User: The target is SWIM zinc finger family protein from Oscillospiraceae, and the binder is a 70-residue minibinder.
Target sequence: MGLLECASGVSVWRGYDYYNEKKVKNLTETASGVFTADVIGTASEPYVVEVDVAHPRKSTCNCPHADGKRIVCKHMVATYFTAYPEEAVRFYREYLKAQEEAEQYEEKLYDRVQEYVGHMKKNELQQALLELLFDGPEWQFERFVRDHDLDE
Starting binder sequence: SKKEIREEALILARRMRILFPRIEELREALRENGDDGDDDDGEDSRRMNALISLYFANHRIFRELKERLQ

This is the structural model for those sequences.
């Protein structure tokens, strides 16, 4: 189980933002896969962080959230991303890819509808419009009547 | 049927498109407050965690449905 899987979704996002805002200073690899850093928060003094990538729950931070606990806080996540910036890219890309997939799926539907309507004859368009107005929700028909002053 | 799968996939795609901006709004709210306290404490943090979980649960199902259409 990797370090990011040990953190809450909120902690990963906040750590990502800390990383991008360059709040991690003095990153040092003290042993293979073990990193120390100073993380600038909103407090007057930076937090002292140690990340153990092989054993994420052994990581430490003196912030109020993590101090004396076996949790992965946003400061540890930020330190991790500073040590492995490609993981920060990969994290954000997962969201971008998911969004792109959803957008492309809906855009393909819009494209197919536009193409179909574009090949309809005038009488077919008139029929389809009337069917939508009469068989659709009542508010849609009523709006059409008002917008074209048909209730006068 | 393939019609039912396409309808459900569209619903999930639309949900994901709505959920991500909401997650971004909560993320920005938490950033502006600049709080160094408990990452998961507070209404916005709990809501954001829930939306993140829902987002990827929906994404997983969405991909499964798309695969069944191929």
């Amino acid at each position: 189980m990797g370090l990011l899987e040990c953190a809450s979704g909120v902690s990963v996002w906040r750590g990502y933002d800390y990383y991008n805002e360059k709040k991690v200073k003095n990153l040092t690899e003290t042993a293979s896969g073990v990193f120390t850093a100073d993380v600038i928060g909103t407090a007057s003094e930076p937090y002292v962080v140690e990340v153990d990538v092989a054993h994420p729950r052994k990581s430490t931070c003196n912030c109020p959230h993590a101090d004396g606990k076996r949790i992965v806080c946003k400061h540890m996540v930020a330190t991790y991303f500073t040590a492995y910036p490609e993981e920060a890219v990969r994290f954000y890309r997962e969201y971008l890819k998911a969004q792109e997939e959803a957008e492309q799926y809906e855009e393909k539907l819009y494209d197919r509808v536009q193409e179909y309507v574009g090949h309809m004859k005038k009488n077919e368009l008139q029929q389809a419009l009337l069917e939508l107005l009469f068989d659709g929700p009542e508010w849609q028909f009523e709006r059409f009547v008002r917008d074209h002053d048909l209730d006068e | 049927s393939k019609k039912e799968i396409r309808e459900e996939a569209l619903i999930l795609a639309r949900r994901m498109r709505i959920l991500f901006p909401r997650i971004e709004e909560l993320r920005e709210a938490l950033r502006e407050n600049g709080d160094d306290g408990d990452d998961d404490d507070g209404e916005d943090s709990r809501r954001m965690n829930a939306l993140i979980s829902l987002y990827f649960a929906n994404h997983r199902i969405f991909r499964e449905l798309k695969e069944r259409l191929q």
The structures are computed, and every effect discussed here rests on an interface score from a structure prediction model, not on a measurement. After Arg14→Met, Phe20→Met and Phe56→Asp, does the binder bind the target more or less avidly?

Model: Apparently neither; predicted binding looks unchanged, so the start remains the best design so far. In binder helix 1, Arg14 forms a salt bridge with target Glu106, while Met14 only rests against it. Met20 keeps Phe20's contacts with target Tyr95 and Gln99. In helix 2, Phe56 lies against Tyr95, and Asp56 hydrogen-bonds to it instead. Perhaps the lost charge pair is offset by new salt bridges from binder Asp40 to target Arg14 and Lys74.

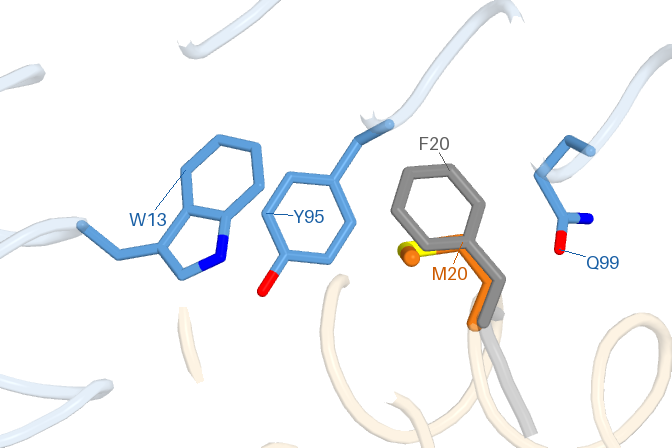
Phe20→Met, with the old side chain in gray, the new one in orange and target Trp13, Tyr95 and Gln99 in blue. These views use one predicted model apiece and draw its polar contacts as dashes; some don't hold up in repeat predictions, and the text doesn't count them.

User: Would Arg17→Met in helix 1 plus Gly34→Asp in the loop hurt how this binder sticks to the target?

Model: No, the pair is predicted to help, and this mutant becomes the best design so far. Arg17 touches target Ala102 and Glu103 and pairs with Glu106; Met17 gives up the charge but lies against all three. Gly34 has almost no contact, whereas Asp34 forms salt bridges with target Arg14 and Lys74 and a hydrogen bond to Tyr18. An acid plausibly suits that basic pair, though the two mutations are not separated here.

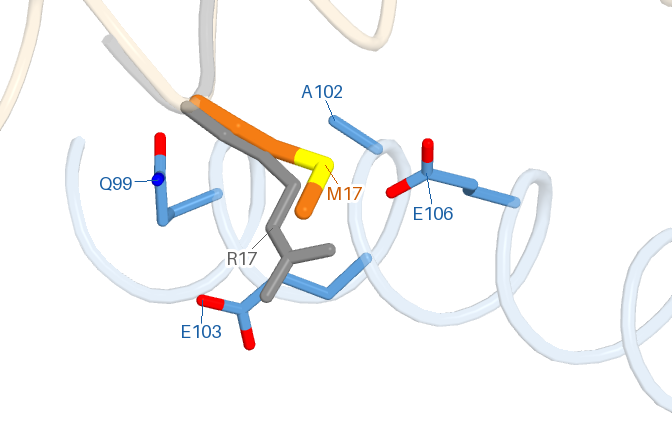
Arg17→Met, beside target Gln99, Ala102, Glu103 and Glu106.

User: Should Asp36→Thr, Ser45→Asn and Lys66→Arg be avoided?

Model: Yes, as a set: predicted binding drops, and the best design so far stays put. Loop residue Asp36 hydrogen-bonds to target Thr42 and Tyr47 and to the backbone of Thr42 and Ala43. Thr36 just grazes Thr42. In helix 2, Asn45 still meets Val10 and Arg66 still meets Tyr105, so the lost acid at 36 is the likelier cause.

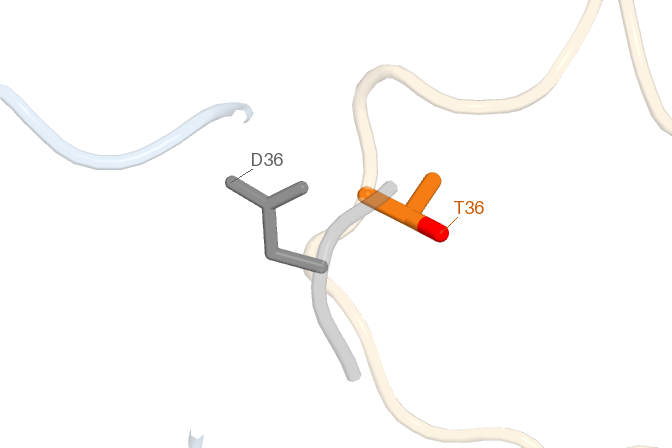
Asp36→Thr, with the old binder laid onto the new pose; no target residue is close enough to be drawn.

User: I was wondering whether you might tell me if the Met17→Lys and Phe20→His change makes this binder a weaker binder of the target.

Model: Not weaker, just equivalent in the prediction, so neither mutation is carried forward. Lys17 stays against target Ala102 and Glu103 and forms a salt bridge with Glu106, which Met17 touches without charge. His20 keeps Phe20's place beside Tyr95 and Gln99. Both swaps seem tolerable because lysine can pair with an acid and histidine is still aromatic.

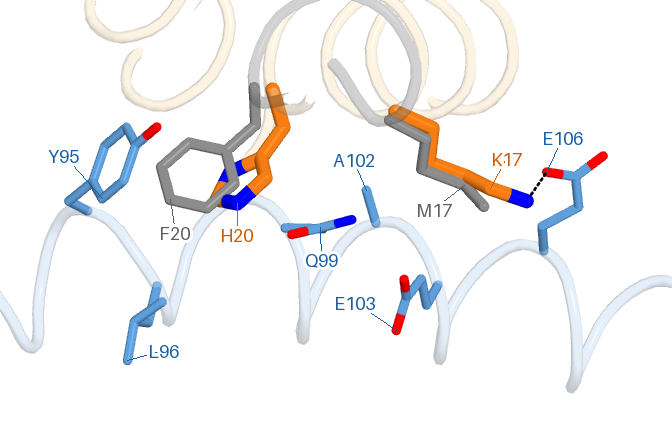
Met17→Lys and Phe20→His, near target Tyr95, Leu96, Gln99, Ala102, Glu103 and Glu106.

User: Would Asp34→Lys and Asp39→Asn, both in the loop, be a gain or a loss for binding to the target?

Model: A loss, by the prediction, and the best design so far is kept. Asp34 pairs with target Arg14 and Lys74, but Lys34 comes near only Thr42. Asp39 has a salt bridge with Lys74 and a hydrogen bond to Ser11, and Asn39 keeps just faint contact with Arg14 and Lys74. Removing two negative charges from a basic patch probably costs binding, though the share of each is unknown.

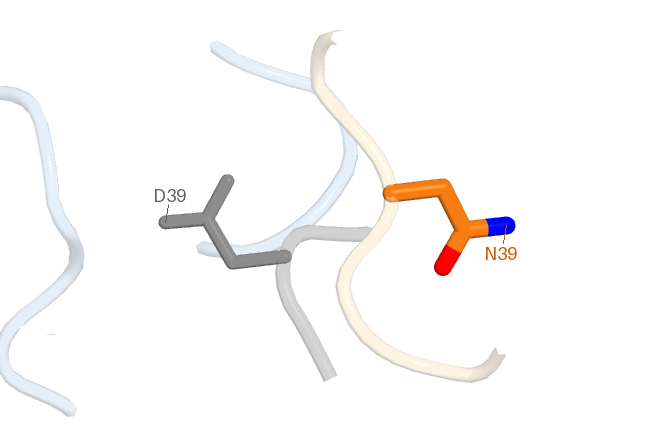
Asp39→Asn, with the old binder laid onto the new pose; no target residue is close enough to be drawn.

User: Is the combination of Asp35→Ser, Gly37→Glu and Phe56→Gln expected to be affinity-enhancing or affinity-reducing?

Model: Expected to be enhancing, and this mutant becomes the best design so far. Asp35's backbone hydrogen-bonds to target Arg14 and Lys74; Ser35's keeps only the Lys74 bond. Gly37 is barely in contact, while Glu37 lies against Pro64 and shares a backbone hydrogen bond with His65. Phe56 leaves Tyr95, and Gln56 makes no lasting contact. Binder Glu24 now reaches Tyr95, however. The contacts don't show which mutation matters.

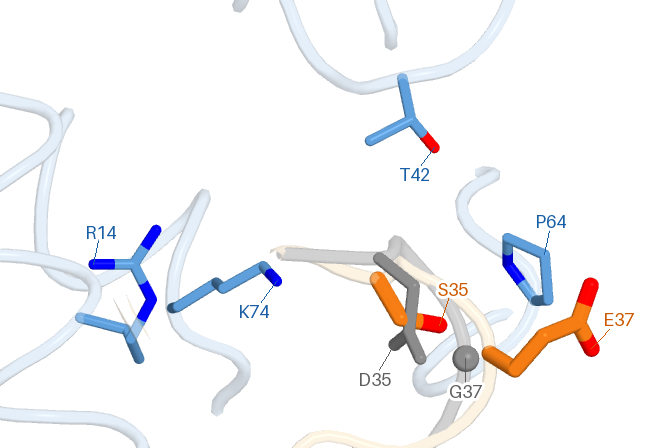
Asp35→Ser and Gly37→Glu, near target Arg14, Thr42, Pro64 and Lys74.

User: After Asp38→Ser in the loop and Arg63→Lys in helix 2, does the binder bind the target more or less avidly?

Model: Neither, it seems; predicted binding holds level and the best design so far stands. Ser38 retains Asp38's hydrogen bond to target His65. Arg63 forms salt bridges with Glu94 and Glu101 but sits near the like charge of Lys97, and Lys63 only skims Glu101. Those salt bridges may add little if Lys97 offsets them.

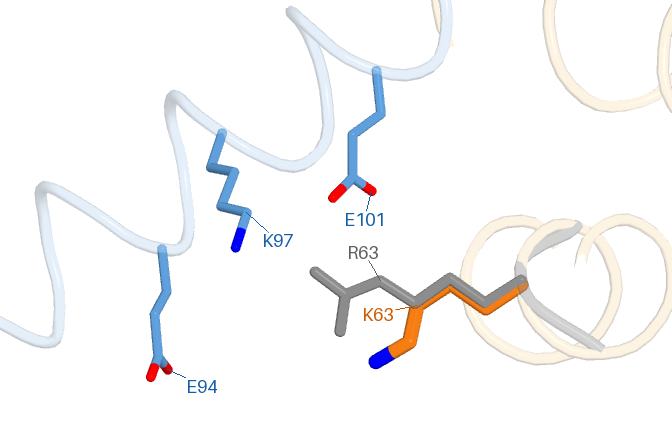
Arg63→Lys, near target Glu94, Lys97 and Glu101.

User: Would Glu24→Asp, Glu37→Ser and Ser45→Asp hurt how this binder sticks to the target?

Model: Yes, it's predicted to hurt badly, so the mutant is dropped. Glu24 hydrogen-bonds to target Tyr95, and the shorter Asp24 hardly reaches it. Ser37 loses Glu37's contacts with Pro64 and His65. Asp45 does gain a salt bridge with target Arg14, but binder Asp34 lets go of Tyr18. These contact losses look too modest to explain so large a fall.

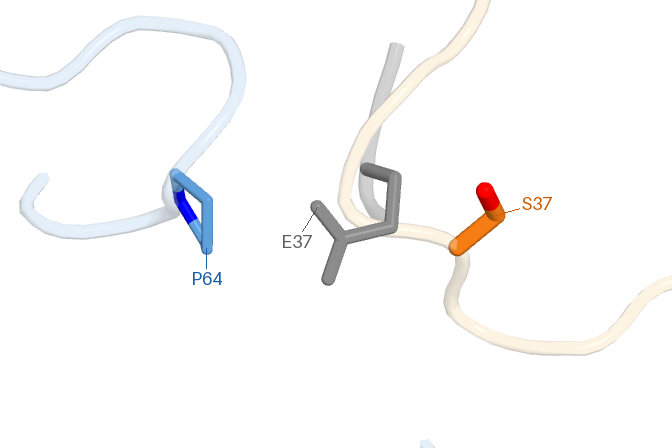
Glu37→Ser, near target Pro64.

User: Should Ile23→Val, Glu37→Arg and Phe62→Asn be avoided?

Model: Yes, together; predicted binding falls sharply, and the best design so far is unchanged. The model no longer places this mutant reliably on the target, so its new contacts can't be read. Beforehand, Ile23 lightly touches target Tyr95, Glu37 meets Pro64 and His65, and Phe62 in helix 2 covers Glu101, Ala102 and Tyr105. Losing the aromatic ring at 62 may contribute, but the three aren't separated.

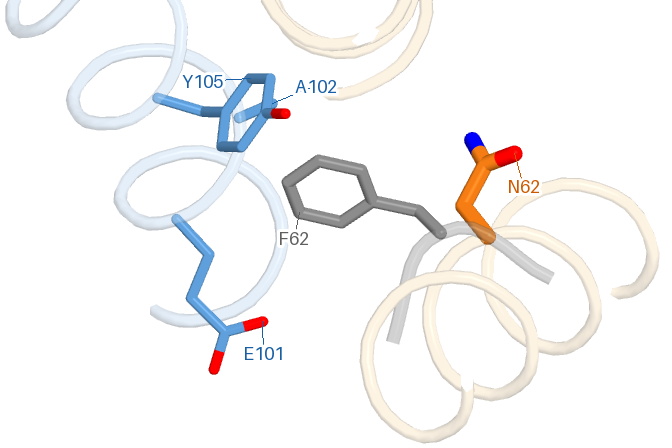
Phe62→Asn, with the mutant laid onto the earlier design's pose, near target Glu101, Ala102 and Tyr105.

User: I was wondering whether you might tell me if the Glu37→Asp, Asp38→Ser and Ile52→Leu change makes this binder a weaker binder of the target.

Model: Not weaker, just equivalent as modelled; the best design so far stays. Asp37 has only slight contact with target Pro64 and His65, and Ser38 again holds His65. In helix 2, Ile52 sits on Gly9, and Leu52 adds Trp13. That similar greasy side chain may help balance the looser contact at 37.

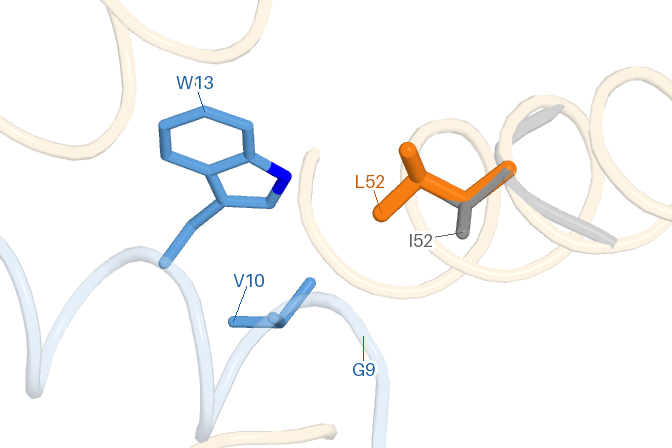
Ile52→Leu, near target Gly9, Val10 and Trp13.

User: Would Phe20→His with Asp38→Ser be a gain or a loss for binding to the target?

Model: Neither one, by the prediction, and the best design so far is retained. His20 remains against target Tyr95 and Gln99, and Ser38 keeps the hydrogen bond to His65. With the old contacts preserved, a level result is unsurprising.

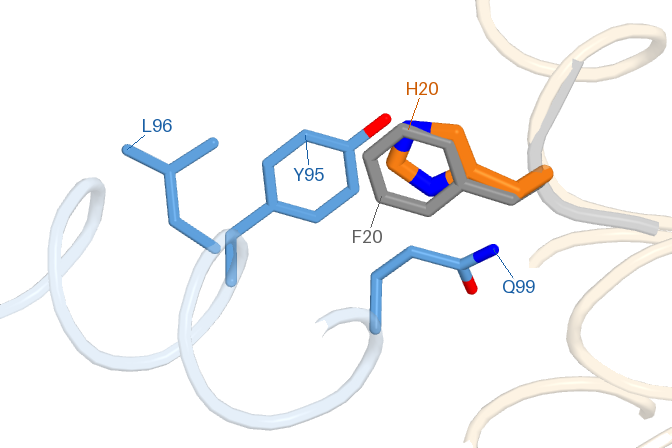
Phe20→His, near target Tyr95, Leu96 and Gln99.

User: Is Phe20→His, this time with Met48→Leu in helix 2, expected to be affinity-enhancing or affinity-reducing?

Model: Expected to be neither, so the best design so far holds. His20 keeps its neighbours and adds a hydrogen bond to target Tyr95. Met48 touches Val10 and Trp13; Leu48 keeps only Val10, but binder Ile52 now meets Trp13. One nonpolar side chain may be covering for another.

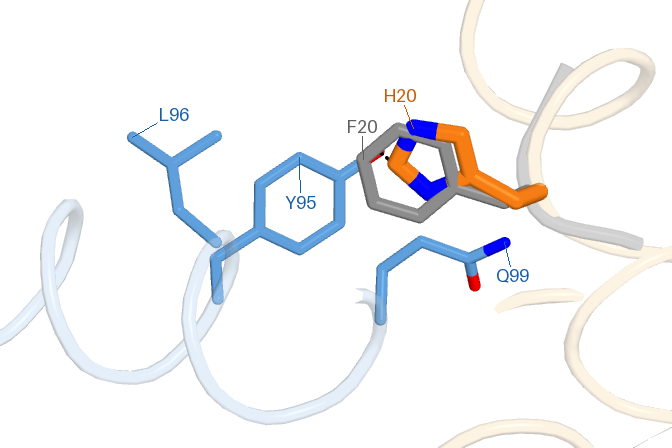
Phe20→His in the mutant that also carries Met48→Leu, near target Tyr95, Leu96 and Gln99.

User: After Arg27→Lys in helix 1 and Phe62→His in helix 2, does the binder bind the target more or less avidly?

Model: Neither, apparently; predicted binding is about the same, and nothing is carried forward. Lys27 still lies against target Trp13 but loses Arg27's salt bridge with Asp17. His62 keeps Tyr105 while giving up Glu101 and Ala102. Keeping an aromatic ring beside Tyr105 may be enough at 62.

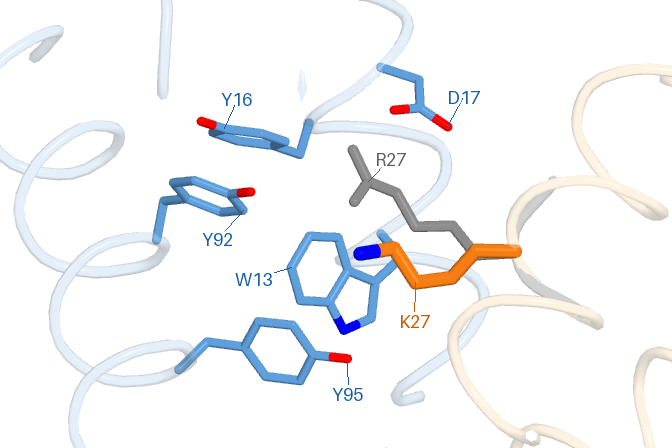
Arg27→Lys, near target Trp13, Tyr16, Asp17, Tyr92 and Tyr95.

User: Would Arg14→Lys, Ile52→Met and Phe62→Ile hurt how this binder sticks to the target?

Model: Yes, it's predicted to hurt, and the best design so far remains. Lys14 touches target Glu106 without Arg14's salt bridge. Met52 keeps Gly9 and gains Trp13, but Ile62 scarcely meets Tyr105, and binder Met16 loses Ala98 and Ala102. The missing ring at 62 is a plausible cause, not an isolated one.

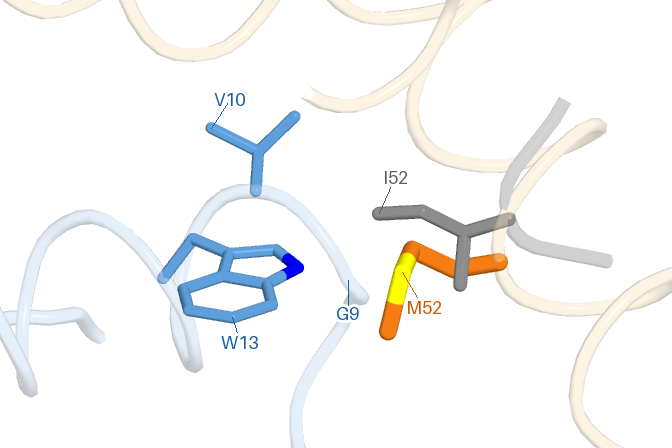
Ile52→Met, near target Gly9, Val10 and Trp13.

User: Should Met17→Lys, Glu37→Gly and Asp38→Ser be avoided?

Model: Not necessarily; the set is predicted to be neutral, and the best design so far is kept. Lys17 again pairs with target Glu106, and Ser38 again bonds to His65. Gly37 loses most of Glu37's contact with Pro64 and His65. Binder Glu24 also releases Tyr95, but Tyr55 picks it up, so gains and losses may cancel.

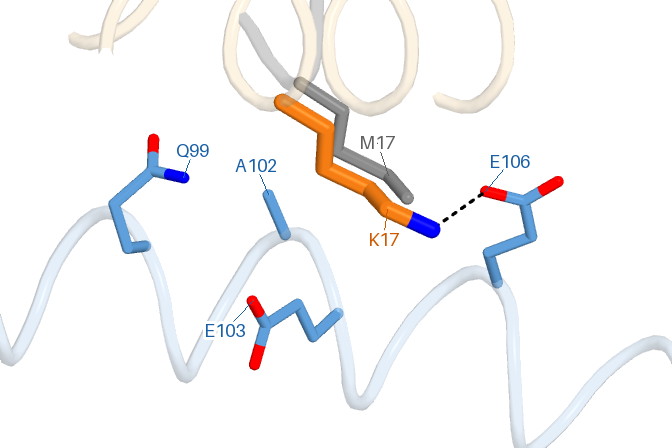
Met17→Lys, near target Gln99, Ala102, Glu103 and Glu106.

User: I was wondering whether you might tell me if the Phe20→Leu, Asp36→Tyr and Glu37→Phe change makes this binder a weaker binder of the target.

Model: Yes, a weaker binder, as predicted, so the best design so far is not replaced. Leu20 keeps target Tyr95 and Gln99, and Phe37 keeps Pro64 but not the backbone bond to His65. Asp36 has a salt bridge with Lys74 and hydrogen bonds to Tyr18, Thr42, Tyr47 and His75; Tyr36 has only Pro64. An uncharged ring can't replace the acid's salt bridge, which probably matters most here.

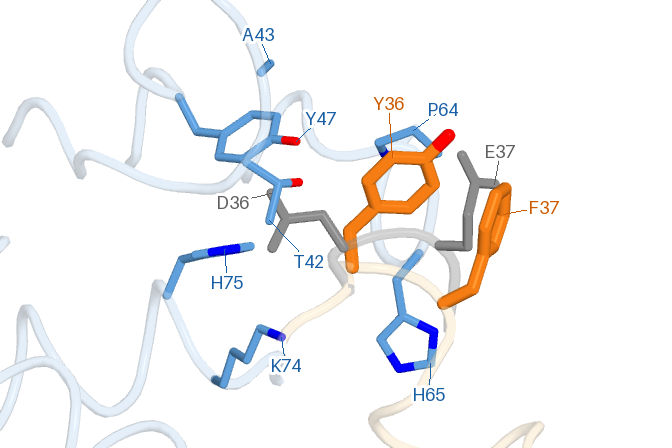
Asp36→Tyr and Glu37→Phe, near target Thr42, Ala43, Tyr47, Pro64, His65, Lys74 and His75.

User: Which design is the overall best?

Model: The mutant with Asp35→Ser, Gly37→Glu and Phe56→Gln, built on Arg17→Met and Gly34→Asp. It is predicted to bind better than the start; whether it really binds is unknown.
Final binder sequence: SKKEIREEALILARRMMILFPRIEELREALRENDSDEDDDDGEDSRRMNALISLYQANHRIFRELKERLQ

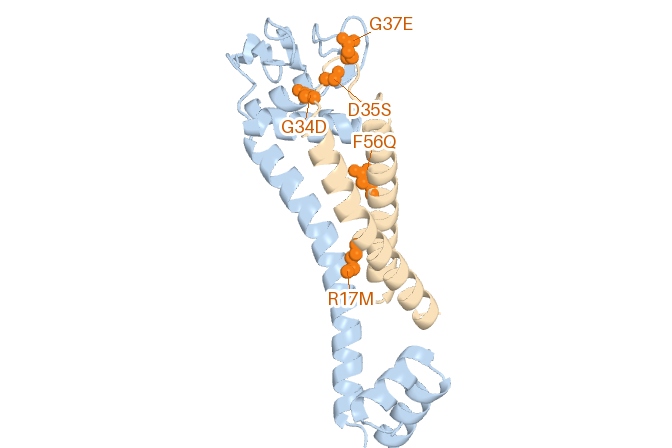
The whole final complex, with the target in pale blue, the binder in pale orange and the side chains that differ from the start as orange spheres.

User: So what does this target want from a binder?

Model: The predictions favor an acidic loop against the target's Arg14, Lys74 and the polar residues around Thr42. Asp36 has the strongest case, since both mutants that replace it fare worse. Asp34 and Asp39 look valuable too, but they are only tested together. Position 38 needs just a small polar side chain for His65, as serine serves as well as aspartate. Position 37 is less clear: glycine and aspartate appear in level mutants, while serine, arginine and phenylalanine appear in poorer ones, always with other changes.

On the helices, the predictions favor an aromatic side chain at 62 beside target Tyr105: histidine is tolerated, while asparagine and isoleucine occur in mutants that do worse. Position 20 wants contact with Tyr95 and Gln99, which phenylalanine or histidine provides. Position 17 accepts methionine or lysine near Glu106, and 48 and 52 suit nonpolar side chains near Val10, Gly9 and Trp13. The main things to avoid are stripping negative charge from the loop at 34, 36 and 39, and losing the ring at 62.